# Reading the interface of a minibinder against ZnuA

The target is ZnuA, the zinc-binding protein of a high-affinity zinc uptake system in Gammaproteobacteria. The sequence used here may cover only one domain.

Target sequence: MAEQSDKIKAQLAPFKEKGFFVFHDAYGYFNDAYGLKQMGYFTINPLVAPGAKTLAHIKEEIAEHRVNCLFAEPQFTPKVIESLAKGTAVNVGRLDPIGDGVELGANSYANFLQATADSYAQCLSK

Starting 66-residue minibinder: MSEKEQIIKYALFIFDNIFGKAKGKEDLEFAKFLMNRFLKRVKDKELRKIIKEKFEKKLKERWKNL

Backbone model:
Amino acid sequence: MAEQSDKIKAQLAPFKEKGFFVFHDAYGYFNDAYGLKQMGYFTINPLVAPGAKTLAHIKEEIAEHRVNCLFAEPQFTPKVIESLAKGTAVNVGRLDPIGDGVELGANSYANFLQATADSYAQCLSK
Amino acid sequence: MSEKEQIIKYALFIFDNIFGKAKGKEDLEFAKFLMNRFLKRVKDKELRKIIKEKFEKKLKERWKNL
């Protein structure tokens, strides 16, 4: 676990200044541990549409070129994320709050953390 | 710690991350959706039952505090 954490810190170090929004606010432990710049989120509950003020704020940050990525989730792929990214330089990534692709076993937690790190890096490196 | 205990720890970690910031009862309905999706991945029927019971207990406790 400690060796993995050091490897993830090194993997993500180049992206500490890259701004991003996540779909719902489920990644704070990870972002705090690894120094990632989460600027905000679309909703607390993806079953409830994001508010107009939230969308306007995200659009403003995109227009100011402060956002590198918008992260969708495999359980929910709302058209609003695609719409906000359309015609901009913003990349759309994917984060999975429950790790659907992670095999359950003795290494599940470590594999979930690594998959999360890989998902961040894949979008933020663009 | 056993493989089963590691899977239980992981399941509870996911729940706490998702719902550490729950503000209303709609957030708990979302918890049920994600919990059911996670439980379908647990092939061992005894382990699935244990995890489901722990999820239901956490939901009940959070529901009382909203």

The site on the target combines a largely aromatic helical patch (Tyr29, Phe30, Tyr109, Phe112, Leu113) with loops around His24, Asn45 and Phe76 and another running from Pro97 to Ala106. The binder meets it with two helices.

All structures and binding effects here come from computation, and none is measured. Each candidate is compared with the parent, the best design up to that point. Mutations are always in the binder, and the residues they contact belong to the target.

## 1. Y10K/N17S

In helix 1, binder Tyr10 hydrogen-bonds to the target's Ile98 backbone and lies against Leu104, Ser108, Tyr109 and Phe112. Binder Asn17 grazes Asp25, Ala26 and Tyr29.

Carrying Y10K/N17S, the binder is predicted to bind less well than the parent, and both mutations are dropped. The model cannot place it confidently, so there are no new contacts to read. Losing a well-surrounded aromatic ring is a plausible cause, though Ser17 may contribute.

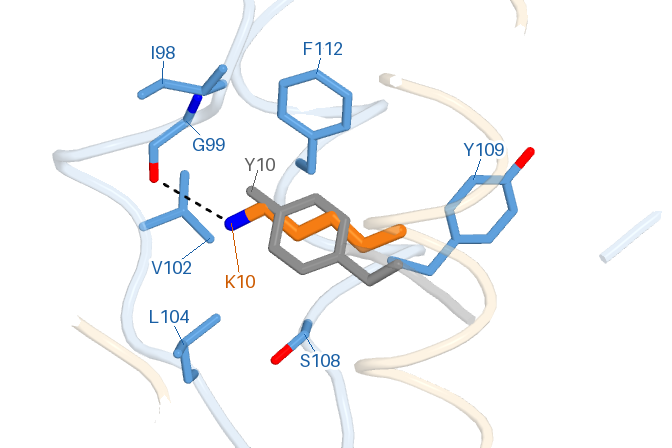
Y10K near target Ile98, Tyr109 and Phe112, with the old side chain gray, the new one orange and target residues blue. Each close-up shows one of several predicted models, with close polar atoms joined by dashes; a bond that most other predictions lack is treated as absent in the text.

## 2. R37H/V42D

Binder Arg37, in helix 2, contacts target Gln75 and Ile98 and forms a salt bridge with Asp100. Binder Val42, in the following loop, touches Leu104.

The predicted hold is neither tighter nor looser, so the parent stays. His37 retains Ile98 and hydrogen-bonds to Asp100, while Asp42 still touches Leu104. That hydrogen bond may partly substitute for the salt bridge.

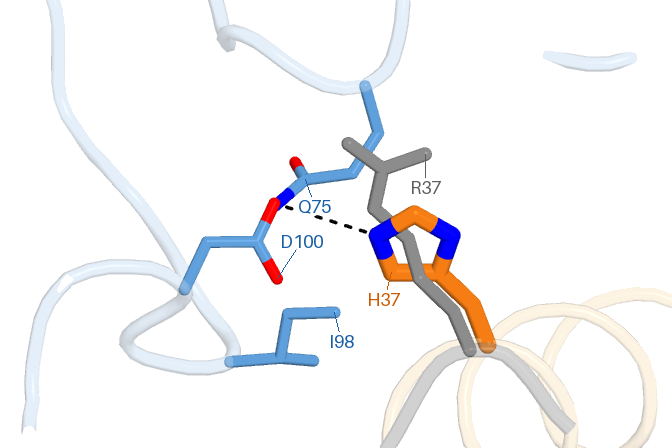
R37H with target Gln75, Ile98 and Asp100.

## 3. E26G

Binder Glu26, in helix 2, makes a backbone hydrogen bond with target Asn45.

E26G makes no real difference to computed binding and is not kept. Gly26 only brushes Asn45, suggesting that this contact contributes little.

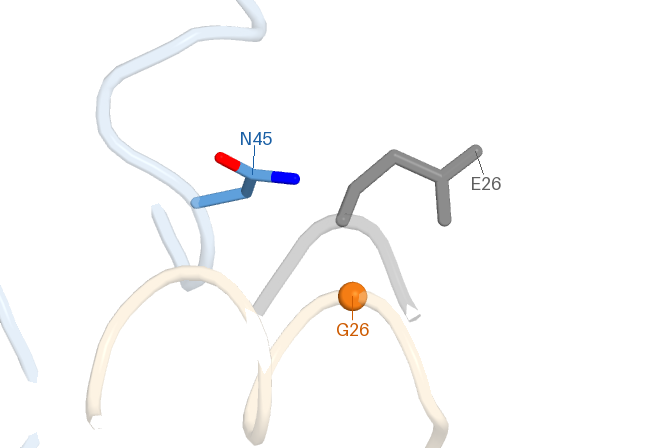
E26G beside target Asn45.

## 4. N17Q

Binder Asn17 lies just within reach of target Asp25, Ala26 and Tyr29.

With N17Q, the binder is expected to bind about as well as before, and the parent stands. The longer Gln17 hydrogen-bonds to the Ala26 and Phe30 backbones and contacts Ala26, Tyr27 and Tyr29. Binder Arg41 meanwhile loses its Asp100 salt bridge. Extra contacts need not add up to a gain.

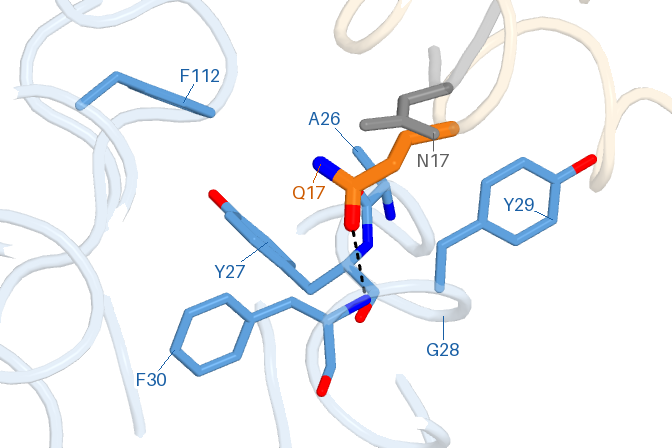
N17Q with target Ala26 through Phe30, and Phe112.

## 5. E3H/I14F

Along helix 1, binder Glu3 rests on target Gly105, and binder Ile14 on Ile98.

Carrying E3H/I14F, the binder is impaired in predicted binding, and the pair is discarded. No reliable bound arrangement emerges. Phenylalanine may be too bulky beside target Ile98, but its effect cannot be separated from that of His3.

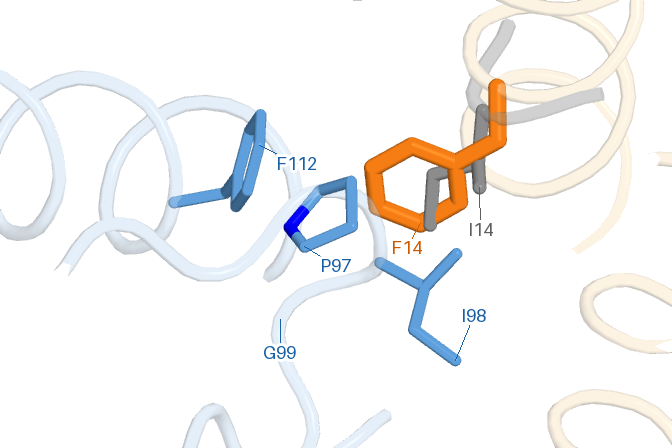
I14F near target Pro97, Ile98, Gly99 and Phe112.

## 6. K21G

Binder Lys21, toward the end of helix 1, lies against target Asp25.

The modelled hold becomes tighter, and K21G enters the parent. Gly21 hardly reaches Asp25, so the gain looks indirect. Binder Lys9 now meets Tyr109, binder Tyr10 adds a hydrogen bond to the Gly99 backbone, and binder Phe13 trades Tyr29 for target Phe30. Glycine may let the helix settle differently.

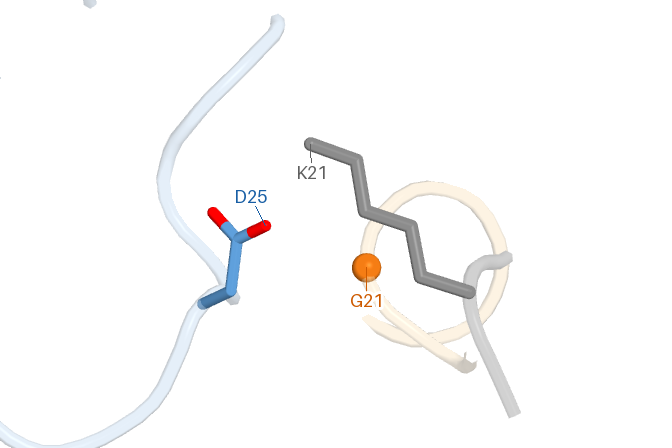
K21G beside target Asp25.

## 7. K9A/F13Y

In helix 1, binder Lys9 touches target Tyr109, while binder Phe13 sits among target Phe30, Tyr109, Phe112 and Leu113.

K9A/F13Y is predicted to make the binder bind better, and both mutations carry forward. Ala9 still touches Tyr109, and Tyr13 keeps Tyr109, Phe112 and Leu113. A small neighbor and a ring with a polar tip may suit this patch, but the contacts do not show which mutation helps.

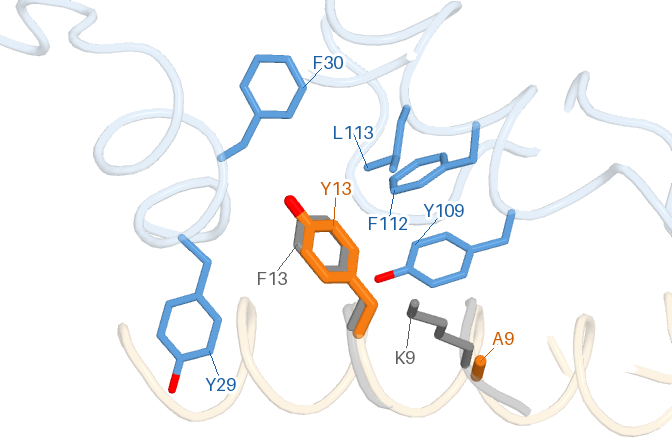
F13Y and K9A with target Tyr29, Phe30, Tyr109, Phe112 and Leu113.

## 8. Y10K/I18L

Binder Tyr10 now bonds to the backbones of target Ile98 and Gly99, alongside Leu104, Ser108, Tyr109 and Phe112. Binder Ile18, also in helix 1, skims Ala26 and Ile98.

This candidate ends up binding far worse in the prediction and is set aside. Lys10 keeps the Gly99 bond but loses the Ile98 bond and the Leu104 contact, while Leu18 grazes His24 and Ala26. Binder Arg41 also loses its Ile98 bond. A flexible, charged chain probably replaces the ring poorly, although Leu18 may share the blame.

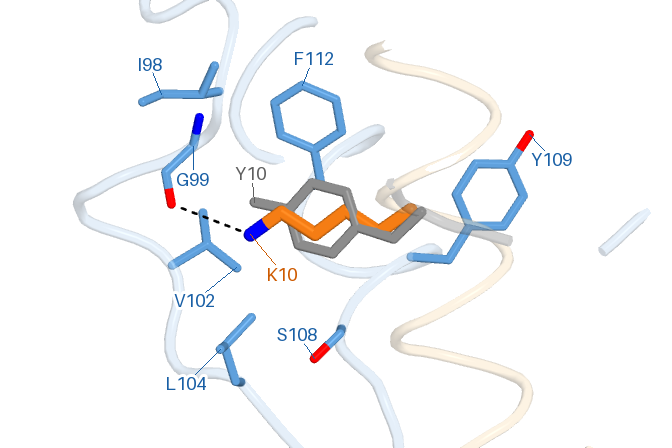
Y10K with target Ile98, Gly99, Leu104, Ser108, Tyr109 and Phe112.

## 9. G20D/F30Y

Binder Gly20, in helix 1, has no persistent target contact. Binder Phe30, in helix 2, lies against target His24, Pro46 and Phe76.

Carrying G20D/F30Y, the binder is improved in predicted binding and becomes the parent. Asp20 reaches Tyr29. Tyr30 keeps its packing with His24 and Phe76 and adds hydrogen bonds to His24 and Glu73. Binder Tyr13 also gains a bond to the target's Phe30 backbone. Giving a hydroxyl to nearby polar groups is an attractive explanation, but neither mutation is tested alone.

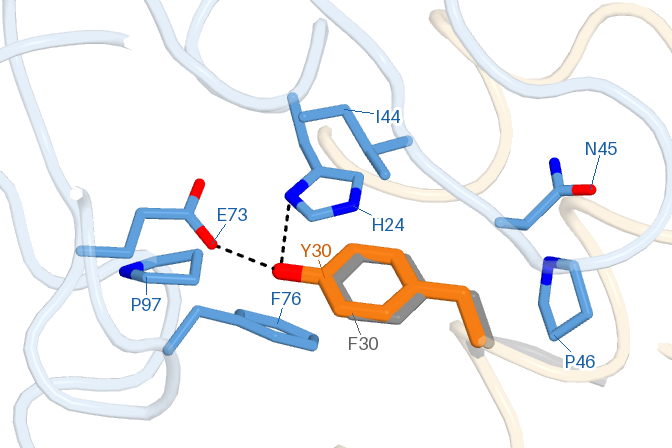
F30Y among target His24, Pro46, Glu73 and Phe76.

## 10. Q6L/Y10V

Binder Gln6, in helix 1, touches target Ala106. Binder Tyr10 links the Ile98 and Gly99 backbones to the Tyr109 and Phe112 patch.

The computed hold is looser, and the parent stays. Leu6 retains Ala106. Val10 still touches Ser108, Tyr109 and Phe112, but loses Leu104 and the hydrogen bonds. Together with the lysine candidates, this suggests that position 10 needs both a ring's bulk and a hydroxyl's reach.

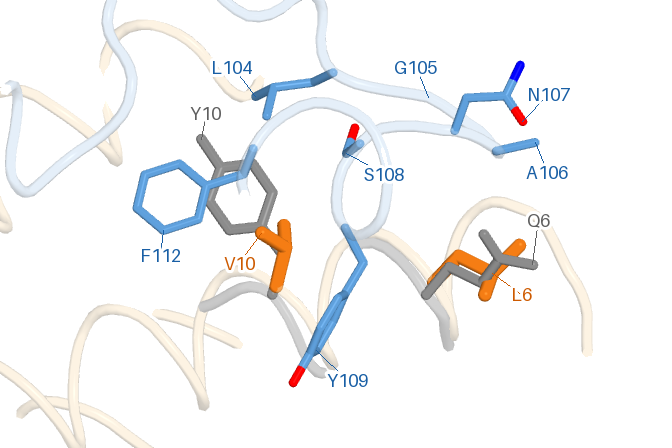
Y10V and Q6L with target Leu104 through Tyr109, and Phe112.

## 11. D27E

Binder Asp27, in helix 2, only lightly contacts target Thr43 and Asn45.

D27E makes the binder bind worse in the model and is rejected. Glu27 reaches Ile44, while binder Tyr30, Phe33 and Leu34 lose contact with target Phe76, Gln75 and Pro97, respectively. The charge is unchanged, so the extra length may be nudging helix 2 out of position.

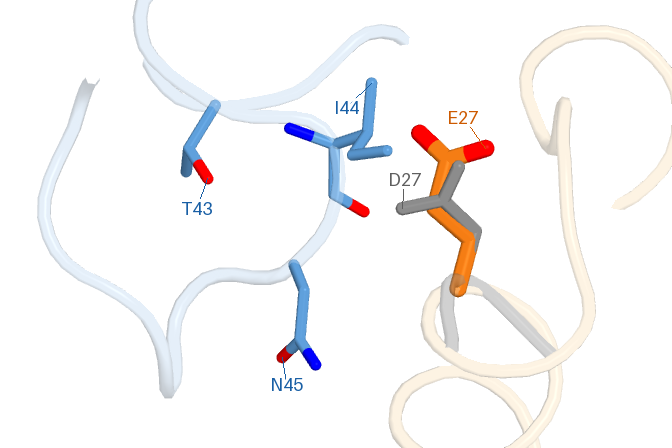
D27E beside target Thr43, Ile44 and Asn45.

## 12. K23R/D27E

Binder Lys23, in the loop between the helices, forms a salt bridge with target Asp25 and rests on Tyr41. Binder Asp27 skims Thr43 and Asn45.

With K23R/D27E, predicted binding ends up far worse, and neither is kept. Arg23 preserves the salt bridge but leaves Tyr41 for Ile44, which Glu27 also touches. The drop exceeds that of D27E alone, suggesting that arginine adds a cost here despite keeping the charge.

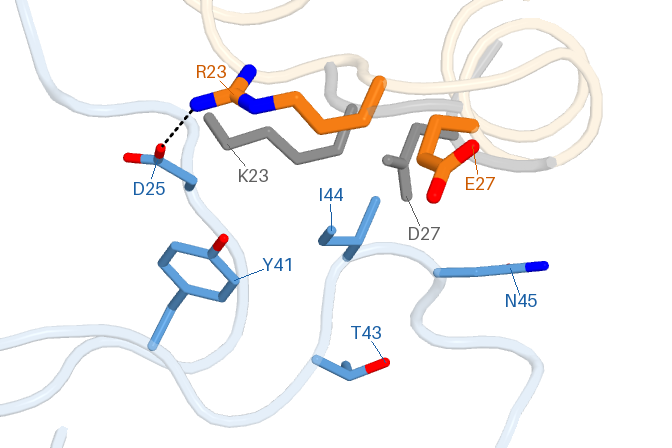
K23R and D27E with target Asp25, Tyr41, Thr43, Ile44 and Asn45.

## 13. D20A/D27P

Binder Asp20 lies against target Tyr29, and binder Asp27 sits loosely by Thr43 and Asn45.

Carrying D20A/D27P, the binder is expected to bind more weakly, so the parent remains. Ala20 contacts Gly28 and Tyr29, while Pro27 just reaches Ile44. Binder Lys23 loses its Asp25 salt bridge, and binder Tyr13 its bond to the target's Phe30 backbone. Proline may distort the start of helix 2, though losing Asp20 could also matter.

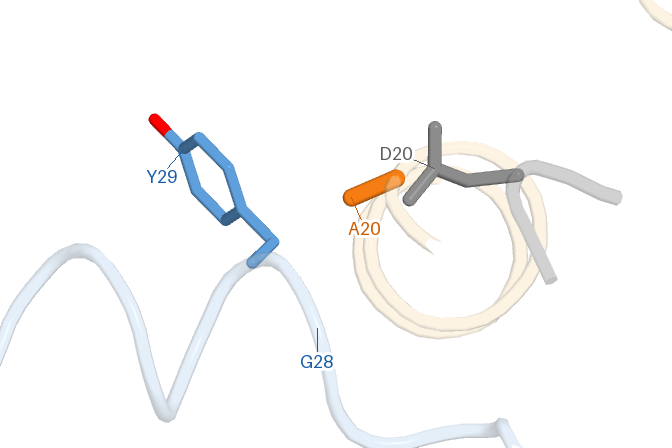
D20A beside target Gly28 and Tyr29.

## 14. E3D/R41S

Binder Glu3 touches target Gly105 and Ala106. Binder Arg41, in helix 2, hydrogen-bonds to the backbones of Ile98, Gly99 and Val102 and lies against Asp100 and Leu104.

The predicted hold is far looser, and the pair is dropped. Asp3 barely reaches Ala106, and Ser41 only brushes Leu104. Binder Tyr10 also loses its backbone bonds to that loop. Serine is probably too short to replace arginine, whose guanidinium group can engage several backbone carbonyls at once.

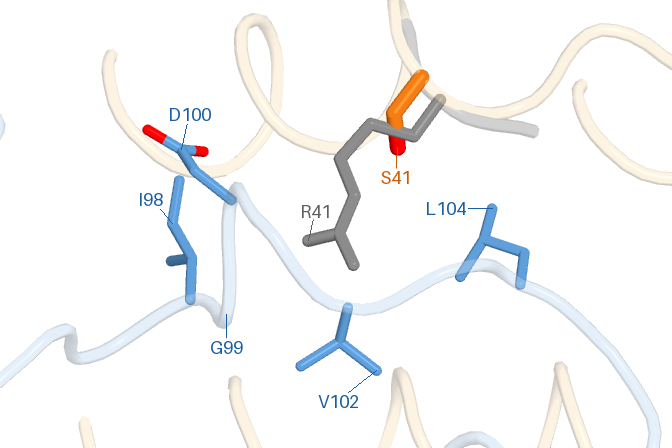
R41S with target Ile98, Gly99, Asp100, Val102 and Leu104.

## 15. K23V/V42N

Binder Lys23 pairs with target Asp25 and touches Tyr41. Binder Val42 rests on Leu104.

K23V/V42N makes modelled binding far worse and is not adopted. Val23 contacts Ile44, having lost both Asp25 and Tyr41, while Asn42 retains Leu104. Position 42 accepted aspartate in candidate 2, albeit in a different background, so losing lysine is the likelier cause.

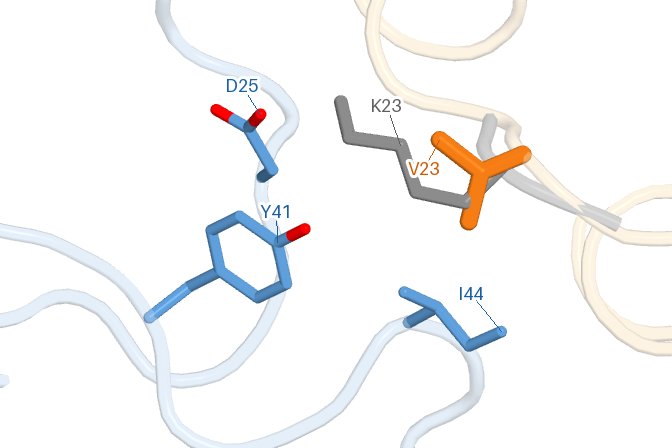
K23V with target Asp25, Tyr41 and Ile44.

## 16. Y13F/I18V

Binder Tyr13 contacts target Tyr29, Tyr109, Phe112 and Leu113 and hydrogen-bonds to the target's Phe30 backbone. Binder Ile18 grazes Asp25, Ala26 and Ile98.

As for Y13F/I18V, the binder ends up with far weaker predicted binding, and the parent is retained. Phe13 keeps the packing but loses the hydrogen bond, and Val18 no longer reaches Ile98. The hydroxyl may matter, but both candidates that alter position 18 fare badly, so Ile18 could be important too.

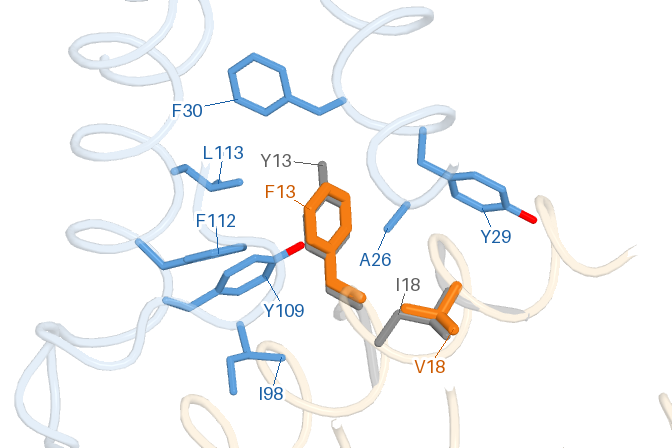
Y13F and I18V with target Ala26, Tyr29, Phe30, Ile98, Tyr109 and Phe112.

## 17. D16F/R41E

Binder Asp16, in helix 1, touches target Tyr29. Binder Arg41 grips the backbone at Ile98, Gly99 and Val102, beside Asp100 and Leu104.

Carrying D16F/R41E, the binder is greatly impaired in predicted binding, and both mutations are discarded. Phe16 stays on Tyr29, but Glu41 keeps only a faint Leu104 contact. Like serine, glutamate fails to reproduce arginine's hydrogen bonds, the likely shared problem. Its negative charge should also be unwelcome near target Asp100.

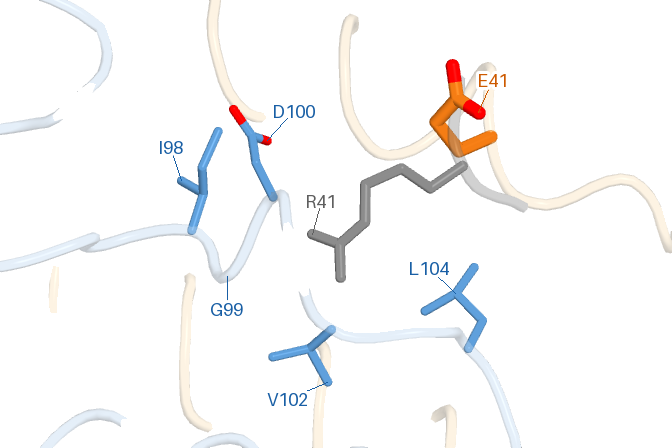
R41E with target Ile98, Gly99, Asp100, Val102 and Leu104.

## The resulting design and what ZnuA wants

The best design overall is candidate 9, carrying K9A/F13Y/G20D/K21G/F30Y. It is predicted to bind far better than the starting design, with a confidently modelled interface.

Final sequence: MSEKEQIIAYALYIFDNIFDGAKGKEDLEYAKFLMNRFLKRVKDKELRKIIKEKFEKKLKERWKNL

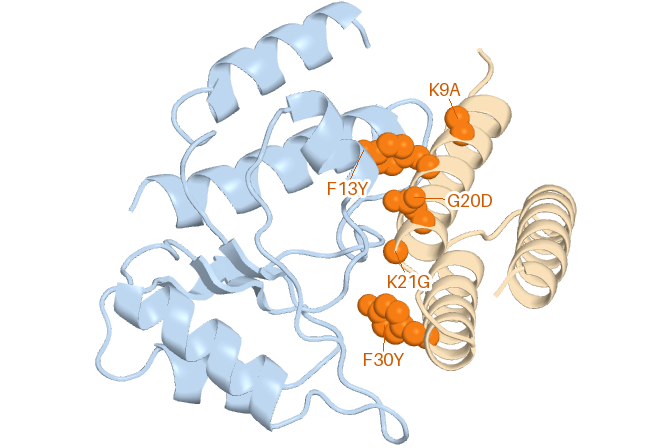
The final complex, with the target pale blue, the binder pale orange and side chains that differ from the start as orange spheres.

The predictions favor aromatic rings that also hydrogen-bond. Binder Tyr10 and Tyr13 cover the target's Tyr109 and Phe112 patch while bonding to backbone, and binder Tyr30 packs on target Phe76 while bonding to His24 and Glu73. They also favor binder Arg41 against the backbone of the target's Ile98 to Val102 loop, and binder Lys23 between target Asp25 and Tyr41. Most of this evidence comes from paired mutations, so individual contributions remain inferred.

Around those anchors, the favored binder has small residues at 9 and 21, isoleucine at 14 and 18, and aspartate at 20 and 27. Binder positions 17, 26, 37 and 42 appear more tolerant. The predictions argue against removing the ring at 10, replacing Lys23, putting a short or acidic residue at 41, and lengthening Asp27, even though that last change gains a contact with the target.